# Comparing substitutions in a minibinder against ETT1

The target was Enhancer of translation termination 1 (ETT1) from Yarrowia lipolytica.

Target sequence: MAKRPLGLNKANKSKKKKLDSAEKAEKAVAKEISPENDESAEPAPALTLDADEEDDMGQLESLYKNWTSSERDSPRILHGVVHECDSLLQKAKGEGLPARFHEIYAASLLDLAEFADKKKPVKKKKVKSDDVAPETSDMFVDAALERVETGLEQYPEDAGLLFVKSRALKQDIDEKMSAVSKEERKETAKKMISQLNKILEVFKLAQKHASTVTPAQLDVVEELIELSGALESVVKQSDISETTLVACEKFYNEILASEKDENTVKKAHRGVGTCKMIVADSLLDLLDDDDEDNDDTVELAKKNLKAAIEHFQKSETDEDGEFMVTLAETMIQYGNLFETESDDQKKWYGEAVKRLRQAQRLGVGKYDEMILELEDD

Starting binder sequence: SERIRELSKKLIKLLERIEQLAEKIEELAKEGDPETVFELHMAIHELEWALIMLAYALLRLYRHGSPEAIEELEQLIERLEDLIQKLEELLEKGDPETIRELEQEIWELMREILELQLKL

Predicted starting complex, target first:
């Protein structure tokens, strides 16, 4: 049984030791939930589940938590989660499963797409007797979208499913762009740009139903900004992404006004700062080097870079050396807009050097040569 | 040219007015109705974006300018100024619904700026 390591092993363990498997699943759920929930929470209205369904979902939650709490570099954990989801589907015959089941299943399929090949695998042929599931990245994304839509048919306002839908729709754009011919890329990119705000609206709807958002869930908004830039580079047009950036920055400001979780607030500050930096870069890229009358545009770029730095500083932590480098680079760009050897230029180069040294102490990069250049000026 | 340079200076003056509004809103946030303060903050951010989009259009006219496009841009800048003035009037007496109506006007302005950019 060389080709079916995770699913068959877990199925055999569950079948052979029905009592032991149920007891073990109850212990895993109790360890994960009981210490915190028993002490801190009032009895919430619980979904009414029979004992077998509650034990099965508890086991699924435990498997999924093994993935989310790990370094997320082992697809074997995800294969185990998906195999458990397949087992639960067979038990329920596709009916009566909670929204959380569909959410975990779709999210796991999306996470598997990141380990899959972009190229179509060699189709199965009668070389081996093993069944080979579709394993390309686009096939996992399509399966995740299908699972999300199945869940949303029963739970149309479920926040977890809507969050996963926004992730899946964003990833689907990536897959479509990687699959089109060179001749079709520009036209396809134009179509995909028009869909970015629709994906953001799905995310906003999810956040509205959840009443809060985690830093990890906000990754989708950051990814939409990055995707808009990538699509703009394909289209090479001056009018793309502005409405996406406006909408994303507005949403981050809504988060800053409503959210209280420190890490979510810091993530939103980083988001606003990124939008400001992109604006400044775009303004500066449009400058004509031959025209000395660009001082007003440079001043607008400086104001945006200053705002970006202020927001980035509110998101700064002692532990994120990669972000210290991002902040230092932004400070250098800002310093470059001041008169050579001015007090302001020296100040901002000095602030950048502080961050570059801290990043090096955290093991992120080597900046000795750049530091020497910044301090010589 | 000279007319484009004058429009650029006007945009910077409008940015200064937006910044003064933002400072006043920060003072209102200490005692103001939270919903009203939130909508004022959103209107400010949307005005800043409209100004940024006008700056992009101005830079493109610098490279490809027709007199007709420059005149259109000037009219859009005057609309931004009018919307800034409307927000200045709403600082002390605006309710959230009236401020949201102003936000819709700002979004209409941004749409018109984008349409001008597509002609360039």
């Amino acid at each position: 049984m060389a080709k079916r390591p995770l699913g068959l092993n877990k199925a055999n363990k569950s079948k052979k030791k029905k009592l032991d498997s149920a007891e073990k699943a109850e212990k895993a759920v109790a360890k994960e939930i009981s210490p915190e929930n028993d002490e801190s929470a009032e009895p919430a209205p619980a979904l009414t589940l029979d004992a077998d369904e509650e034990d099965d979902m508890g086991q699924l939650e435990s498997l999924y938590k093994n993935w989310t709490s790990s370094e997320r570099d082992s697809p074997r954990i995800l294969h185990g989660v998906v195999h458990e989801c397949d087992s639960l589907l067979q038990k329920a015959k596709g009916e009566g499963l909670p929204a959380r089941f569909h959410e975990i299943y779709a999210a796991s399929l999306l996470d598997l797409a990141e380990f899959a090949d972009k190229k179509k695998p060699v189709k199965k042929k009668k070389v081996k007797s093993d069944d080979v599931a579709p394993e390309t990245s686009d096939m996992f994304v399509d399966a995740a979208l299908e699972r999300v839509e199945t869940g949303l048919e029963q739970y149309p306002e479920d926040a977890g499913l809507l969050f996963v839908k926004s992730r899946a729709l964003k990833q689907d754009i990536d897959e479509k762009m990687s699959a089109v011919s060179k001749e079709e890329r520009k036209e396809t990119a134009k179509k995909m740009i028009s869909q970015l705000n629709k994906i953001l609206e799905v995310f906003k709807l999810a956040q509205k139903h959840a009443s809060t958002v985690t830093p990890a869930q906000l990754d989708v908004v950051e990814e939409l900004i990055e995707l808009s830039g990538a699509l703009e580079s394909v289209v090479k047009q001056s009018d793309i992404s502005e409405t996406t950036l406006v909408a994303c920055e507005k949403f981050y400001n809504e988060i800053l006004a409503s959210e209280k979780d420190e890490n979510t607030v810091k993530k939103a500050h980083r988001g606003v700062g990124t939008c400001k930096m992109i604006v400044a870069d775009s303004l500066l890229d449009l400058l004509d080097d031959d025209d000395e009358d660009n001082d007003d545009t440079v001043e607008l770029a400086k104001k945006n870079l200053k705002a970006a730095i202020e927001h980035f500083q509110k998101s700064e932590t002692d532990e994120d050396g990669e972000f210290m480098v991002t902040l230092a680079e932004t400070m250098i760009q800002y310093g470059n807009l001041f008169e050579t050897e001015s007090d302001d230029q020296k100040k901002w180069y000095g602030e950048a050097v502080k961050r570059l040294r801290q990043a090096q102490r955290l093991g992120v990069g080597k900046y000795d040569e750049m530091i020497l250049e910044l301090e010589d000026d | 040219s000279e007319r484009i340079r004058e429009l650029s200076k006007k945009l910077i003056k409008l940015l200064e007015r937006i910044e003064q509004l933002a400072e006043k809103i920060e003072e209102l946030a200490k005692e103001g109705d939270p919903e009203t303060v939130f909508e004022l903050h959103m209107a400010i951010h949307e005005l800043e974006w409209a100004l940024i989009m006008l700056a992009y259009a101005l830079l493109r006219l610098y490279r490809h300018g027709s007199p007709e496009a420059i005149e259109e841009l000037e009219q859009l800048i005057e609309r931004l100024e009018d919307l800034i003035q409307k927000l200045e009037e709403l600082l002390e007496k605006g309710d959230p619904e009236t401020i949201r109506e102003l936000e819709q006007e700002i979004w209409e302005l941004m749409r018109e700026i984008l349409e001008l950019q597509l002609k360039l």

All structures and effects on binding described here were computed, not measured in the laboratory.

## Ile12 to Arg

In the starting design, which served as the initial reference, Ile12 on the binder's first helix rested against the target's Asp296. Replacing it with Arg weakened predicted binding, and the substitution was dropped.

Arg12 formed a salt bridge with Asp296, but the binder shifted on the target. Its Leu15 and Glu19 lost hold of target Lys303, which paired with binder Glu48 instead. The new charge pairs probably did not repay the disturbance along the first helix.

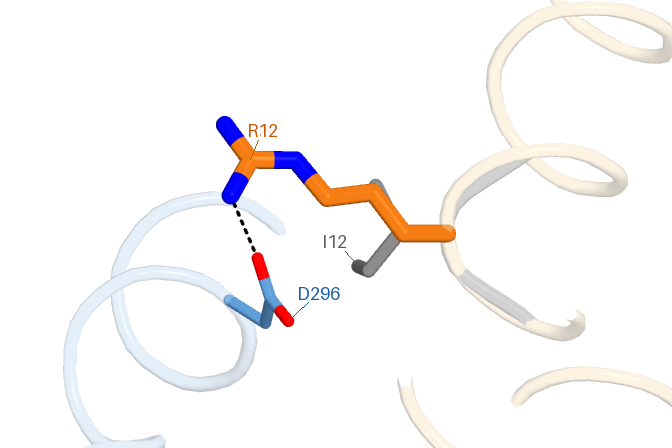
Ile12 to Arg beside target Asp296, with the old binder laid onto the new pose, the old side chain in gray, the new one in orange and the target residue in blue. The close-ups each come from a single predicted structure, whose polar contacts are dashed; the text follows the consensus of the predictions, so the two can differ.

## Arg5 to His

Arg5, near the beginning of the same binder helix, made a salt bridge with Asp293 in a target loop. With His in its place, predicted binding was slightly weaker, so Arg5 stayed.

His5 still touched Asp293 and made a hydrogen bond to it. Histidine is mostly uncharged at neutral pH, so the small loss may reflect giving up a charge pair while keeping a polar contact.

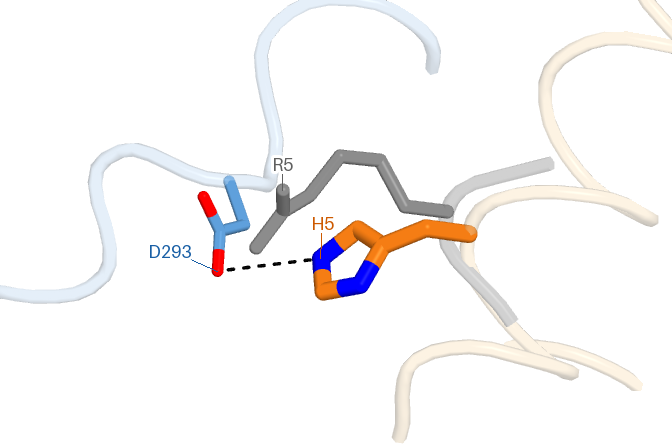
Arg5 to His, shown with target Asp293.

## Arg60 to His

This mutant put His in place of Arg60, which reached from the binder's second helix to form a hydrogen bond with target Ser238. Predicted binding was weaker, and the reference did not change.

His60 could not be placed reliably, so its contacts offered no explanation. The greater length or the positive charge of Arg may have mattered beside this acidic stretch of the target.

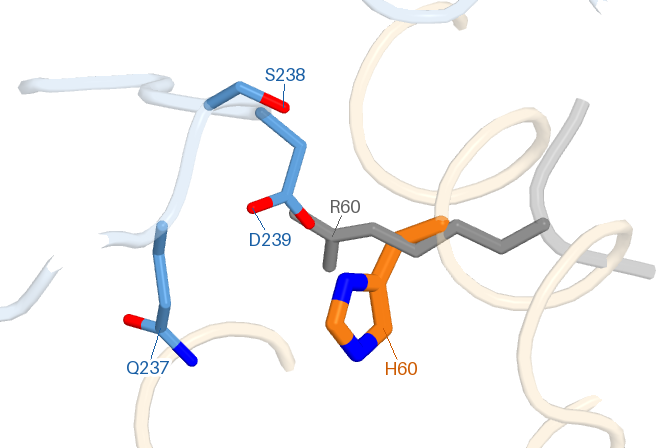
Arg60 to His, shown with target Gln237, Ser238 and Asp239.

## Ile12 to Met

Binder Ile12, in contact with target Asp296, was next changed to Met. Predicted binding became far stronger, and this mutant became the reference.

Met12 lay against both Asp296 and Glu299 of the target. Elsewhere, binder Leu114 met target Glu242, and binder Glu48 no longer sat close to the like charge of target Glu249. A flexible, uncharged side chain plausibly fitted along the carbon portions of Asp296 and Glu299, reaching farther than branched Ile without the rearrangement seen with Arg.

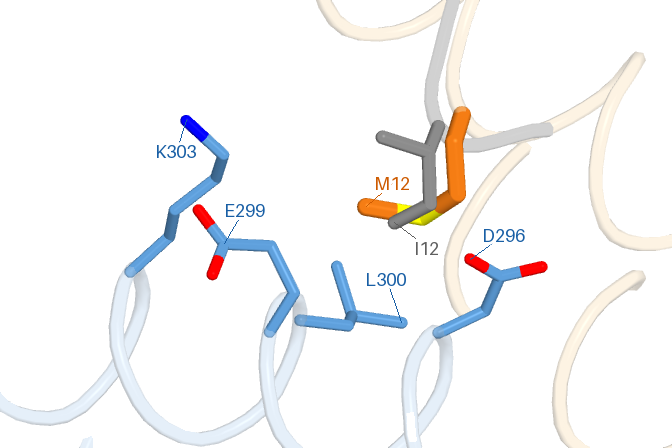
Ile12 to Met, shown with target Asp296, Glu299, Leu300 and Lys303.

## Ile52 to Leu

Ile52, on the binder's second helix, touched target Val279. Exchanging it for its isomer Leu gave weaker predicted binding than the Met12 reference, and Ile was retained.

Leu52 kept the Val279 contact and also reached target Leu300 and Asn304. However, binder His45 lost its hydrogen bond to target Asn253, and binder Ser8 and Glu19 fitted less closely against the target. The different branching may have unsettled these other sites, outweighing the added local contacts.

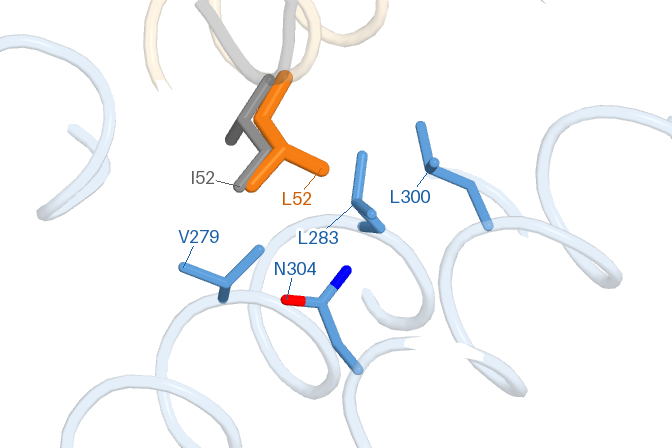
Ile52 to Leu, shown with target Val279, Leu283, Leu300 and Asn304.

## Glu19 to Tyr and Met53 to Phe

Two binder substitutions came together here, Glu19 to Tyr on the first helix and Met53 to Phe on the second. Glu19 had formed a salt bridge with target Lys303, while Met53 had leaned on target Glu242. Predicted binding was about the same, and neither was kept.

Tyr19 touched Lys303 without a charge pair, and Phe53 met target Val246. Binder Arg60 gained a hydrogen bond to target Gln237, whereas binder Tyr56 lost contact with target Ile240 and Glu242. Gains and losses may have cancelled, though the two substitutions could not be judged separately.

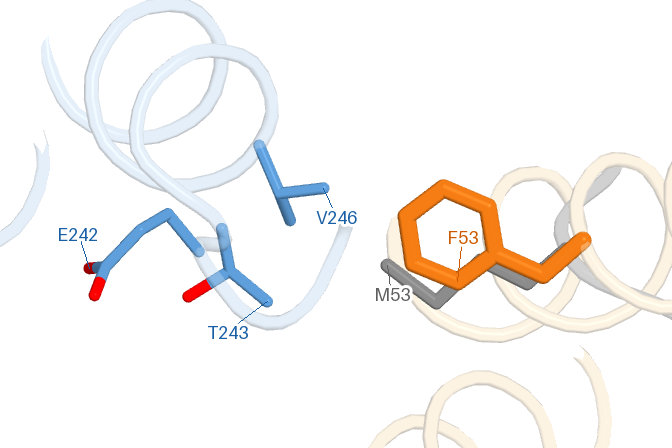
Met53 to Phe, shown with target Glu242, Thr243 and Val246.

## Glu48 to Asp and Met53 to Phe

Met53 to Phe was then paired with Glu48 to Asp, also on the binder's second helix. In the reference, Met53 touched target Glu242 and Glu48 formed a salt bridge with target Lys276. The pair left predicted binding essentially unchanged and was set aside.

The shorter Asp48 still reached Lys276, and Phe53 contacted both Glu242 and Val246 on the target. Preserving the original partners probably accounted for the even result, and Phe53 brought no evident benefit in either pairing.

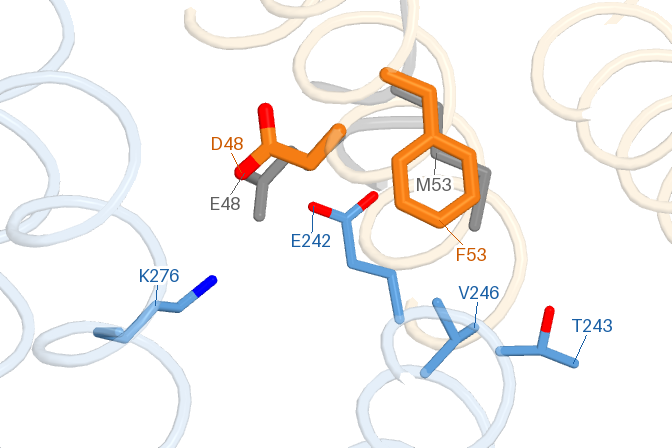
Glu48 to Asp and Met53 to Phe, shown with target Glu242, Thr243, Val246 and Lys276.

## Ser8 to Met and Met53 to Leu

This mutant combined Ser8 to Met with Met53 to Leu. Ser8, on the binder's first helix, had made a hydrogen bond to target Asp296, and Met53 had rested on target Glu242. Together they strengthened predicted binding, and both joined Met12 in the reference.

Met8 gave up the hydrogen bond but stayed against Asp296, and Leu53 kept the Glu242 contact. Binder Arg60 now touched target Leu286, and binder Arg63 gained a hydrogen bond to the backbone of target Leu287. A better nonpolar fit was a possible cause, but neither substitution was tested alone, so the credit belonged to the pair.

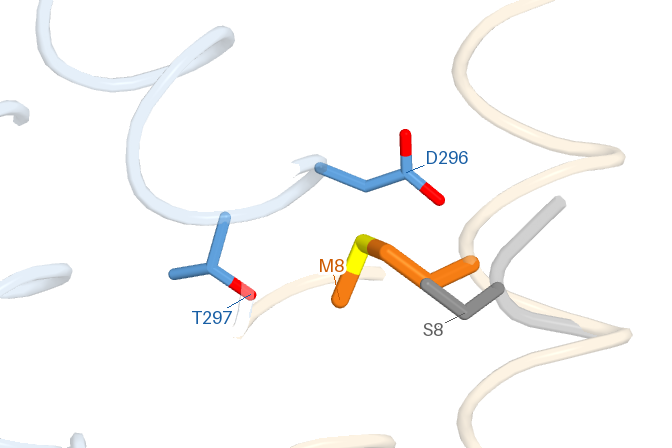
Ser8 to Met, shown with target Asp296 and Thr297.

## Lys9 to Arg

Lys9, on the binder's first helix, only grazed target Asp296. Changing it to Arg made no appreciable difference to predicted binding, and Lys remained.

Arg9 was just as marginal a partner for Asp296, although some distant contacts came and went. Swapping one positive side chain for another at the rim of the interface apparently mattered little.

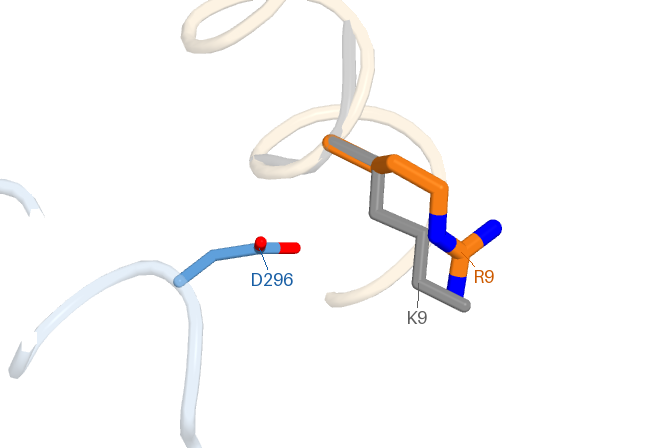
Lys9 to Arg, shown with target Asp296.

## Arg63 to Trp

At the end of the binder's second helix, Arg63 donated hydrogen bonds to the backbone of target Leu286 and Leu287. When Trp replaced it, predicted binding held about level, and the reference kept Arg.

Trp63 lay against Asp288 in a target loop. Meanwhile, binder Tyr62 traded a hydrogen bond with target Asp291 for one with Asp288, and binder Arg60 gained one with target Ser238. These contacts may have made up for the lost backbone bonds.

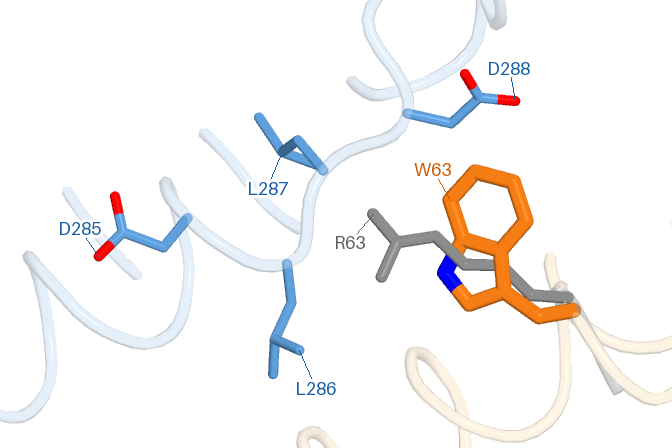
Arg63 to Trp, shown with target Asp285, Leu286, Leu287 and Asp288.

## Leu118 to Lys

Leu118, on the binder's fourth helix, touched target Gln237 and Asp239. The mutant with Lys here was predicted to bind about as strongly as the reference and was not carried forward.

Lys118 formed a salt bridge with Asp239 but left Gln237, and binder Arg63 lost its hydrogen bonds to the target backbone. An exposed charge pair competes with water, so any gain may have been small enough for these losses to offset.

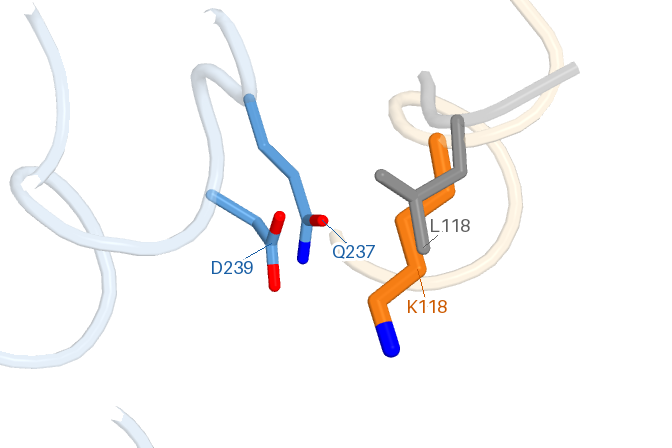
Leu118 to Lys, shown with target Gln237 and Asp239.

## Leu118 to Arg

The same binder Leu118, lying against target Gln237 and Asp239, was also changed to Arg. Predicted binding was slightly stronger, and Arg118 entered the reference.

Like Lys, Arg rested on Asp239 and formed a salt bridge with it, but contacts elsewhere were undisturbed. Charge alone therefore seemed insufficient. The broad guanidinium group may have engaged Asp239 in a geometry that better suited the rest of the interface.

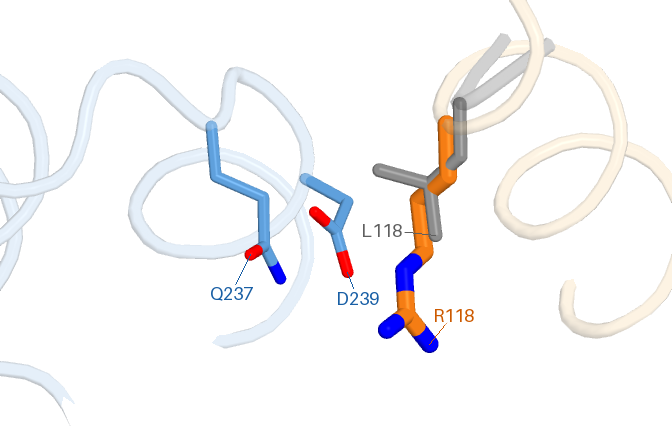
Leu118 to Arg, shown with target Gln237 and Asp239.

## Trp49 to Phe

Trp49, in the middle of the binder's second helix, covered target Leu245, Val246, Glu249 and Val279 and made a hydrogen bond to Glu249. Substituting Phe weakened predicted binding slightly, so Trp was kept.

Phe49 preserved most of these contacts but lost Val279 and the hydrogen bond. Its smaller ring, which lacks the indole NH, probably did most but not all of the same work.

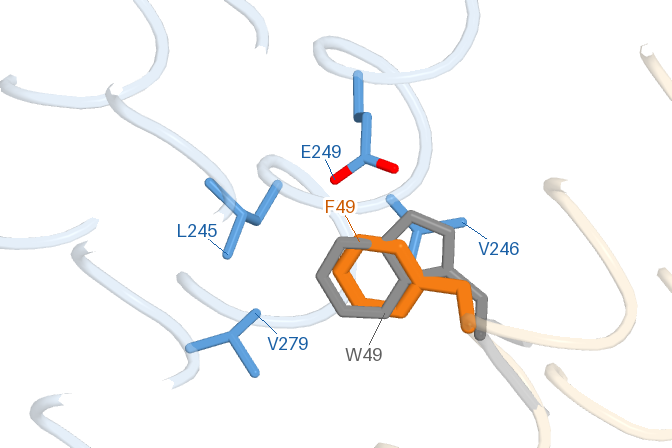
Trp49 to Phe, shown with target Leu245, Val246, Glu249 and Val279.

## Leu114 to Asn

On the binder's fourth helix, Leu114 contacted target Asp239. Predicted binding scarcely moved when it became Asn, and the reference stood.

Asn114 stayed against Asp239 and added a hydrogen bond to target Thr243. An amide must shed water to make such a bond, which may explain the lack of a net gain.

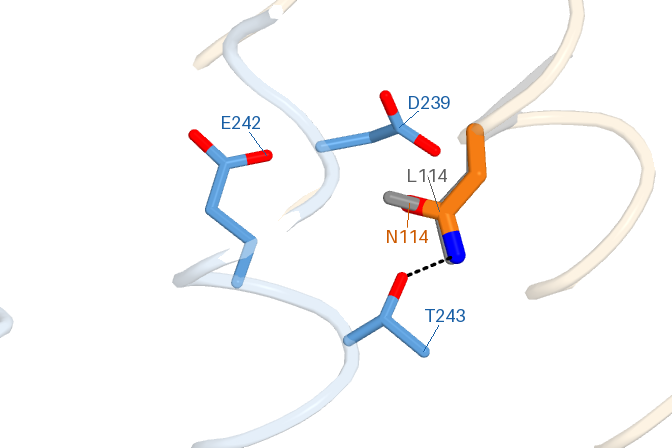
Leu114 to Asn, shown with target Asp239, Glu242 and Thr243.

## Ser8 to Met, Ile12 to Met, Met53 to Leu and Leu118 to Arg together

The best design of the series carried these four substitutions. Its interface was modelled with confidence, and its predicted binding was far stronger than that of the starting design.

Final binder sequence: SERIRELMKKLMKLLERIEQLAEKIEELAKEGDPETVFELHMAIHELEWALILLAYALLRLYRHGSPEAIEELEQLIERLEDLIQKLEELLEKGDPETIRELEQEIWELMREILELQRKL

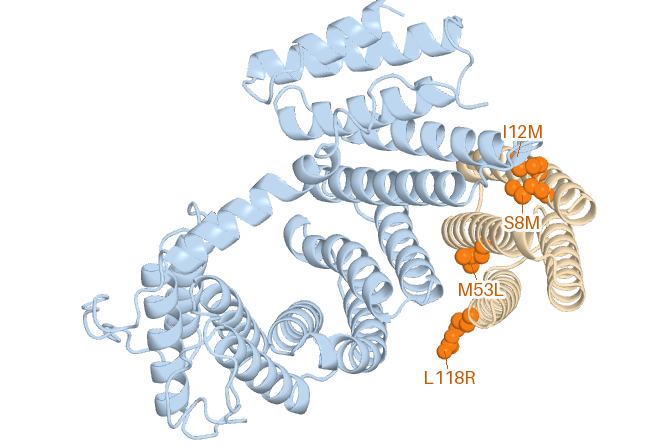
The whole final complex, with the target in pale blue, the binder in pale orange and the side chains that differ from the start as orange spheres.

## What the predictions favored against ETT1

The binder's second helix carried most of the interface. The predictions favored Ile52 over Leu against target Val279, Arg60 over His near target Glu242 and, slightly, Trp49 over Phe across target Leu245, Val246 and Glu249. Binder Tyr56 and Leu59 covered target Leu286, while binder Glu46 and Glu48 paired with target Lys250 and Lys276, although their individual worth was not tested.

On the first helix, the largest predicted gain came from flexible, uncharged Met12, which finally lay over target Asp296, Glu299 and Leu300. Binder Met8, which ended beside target Thr297, was favored jointly with Leu53. At the edges, Arg was slightly preferred at binder positions 5 and 118, facing target Asp293 and Asp239. Binder positions 9, 63 and 114 tolerated the alternatives tried without benefit.

The predictions argued most plainly against Arg12, Leu52 and His60 in the binder. Although much of this target surface was acidic, an added salt bridge or hydrogen bond did not reliably help, and the favored side chains were generally those that fitted while leaving the wider interface largely in place.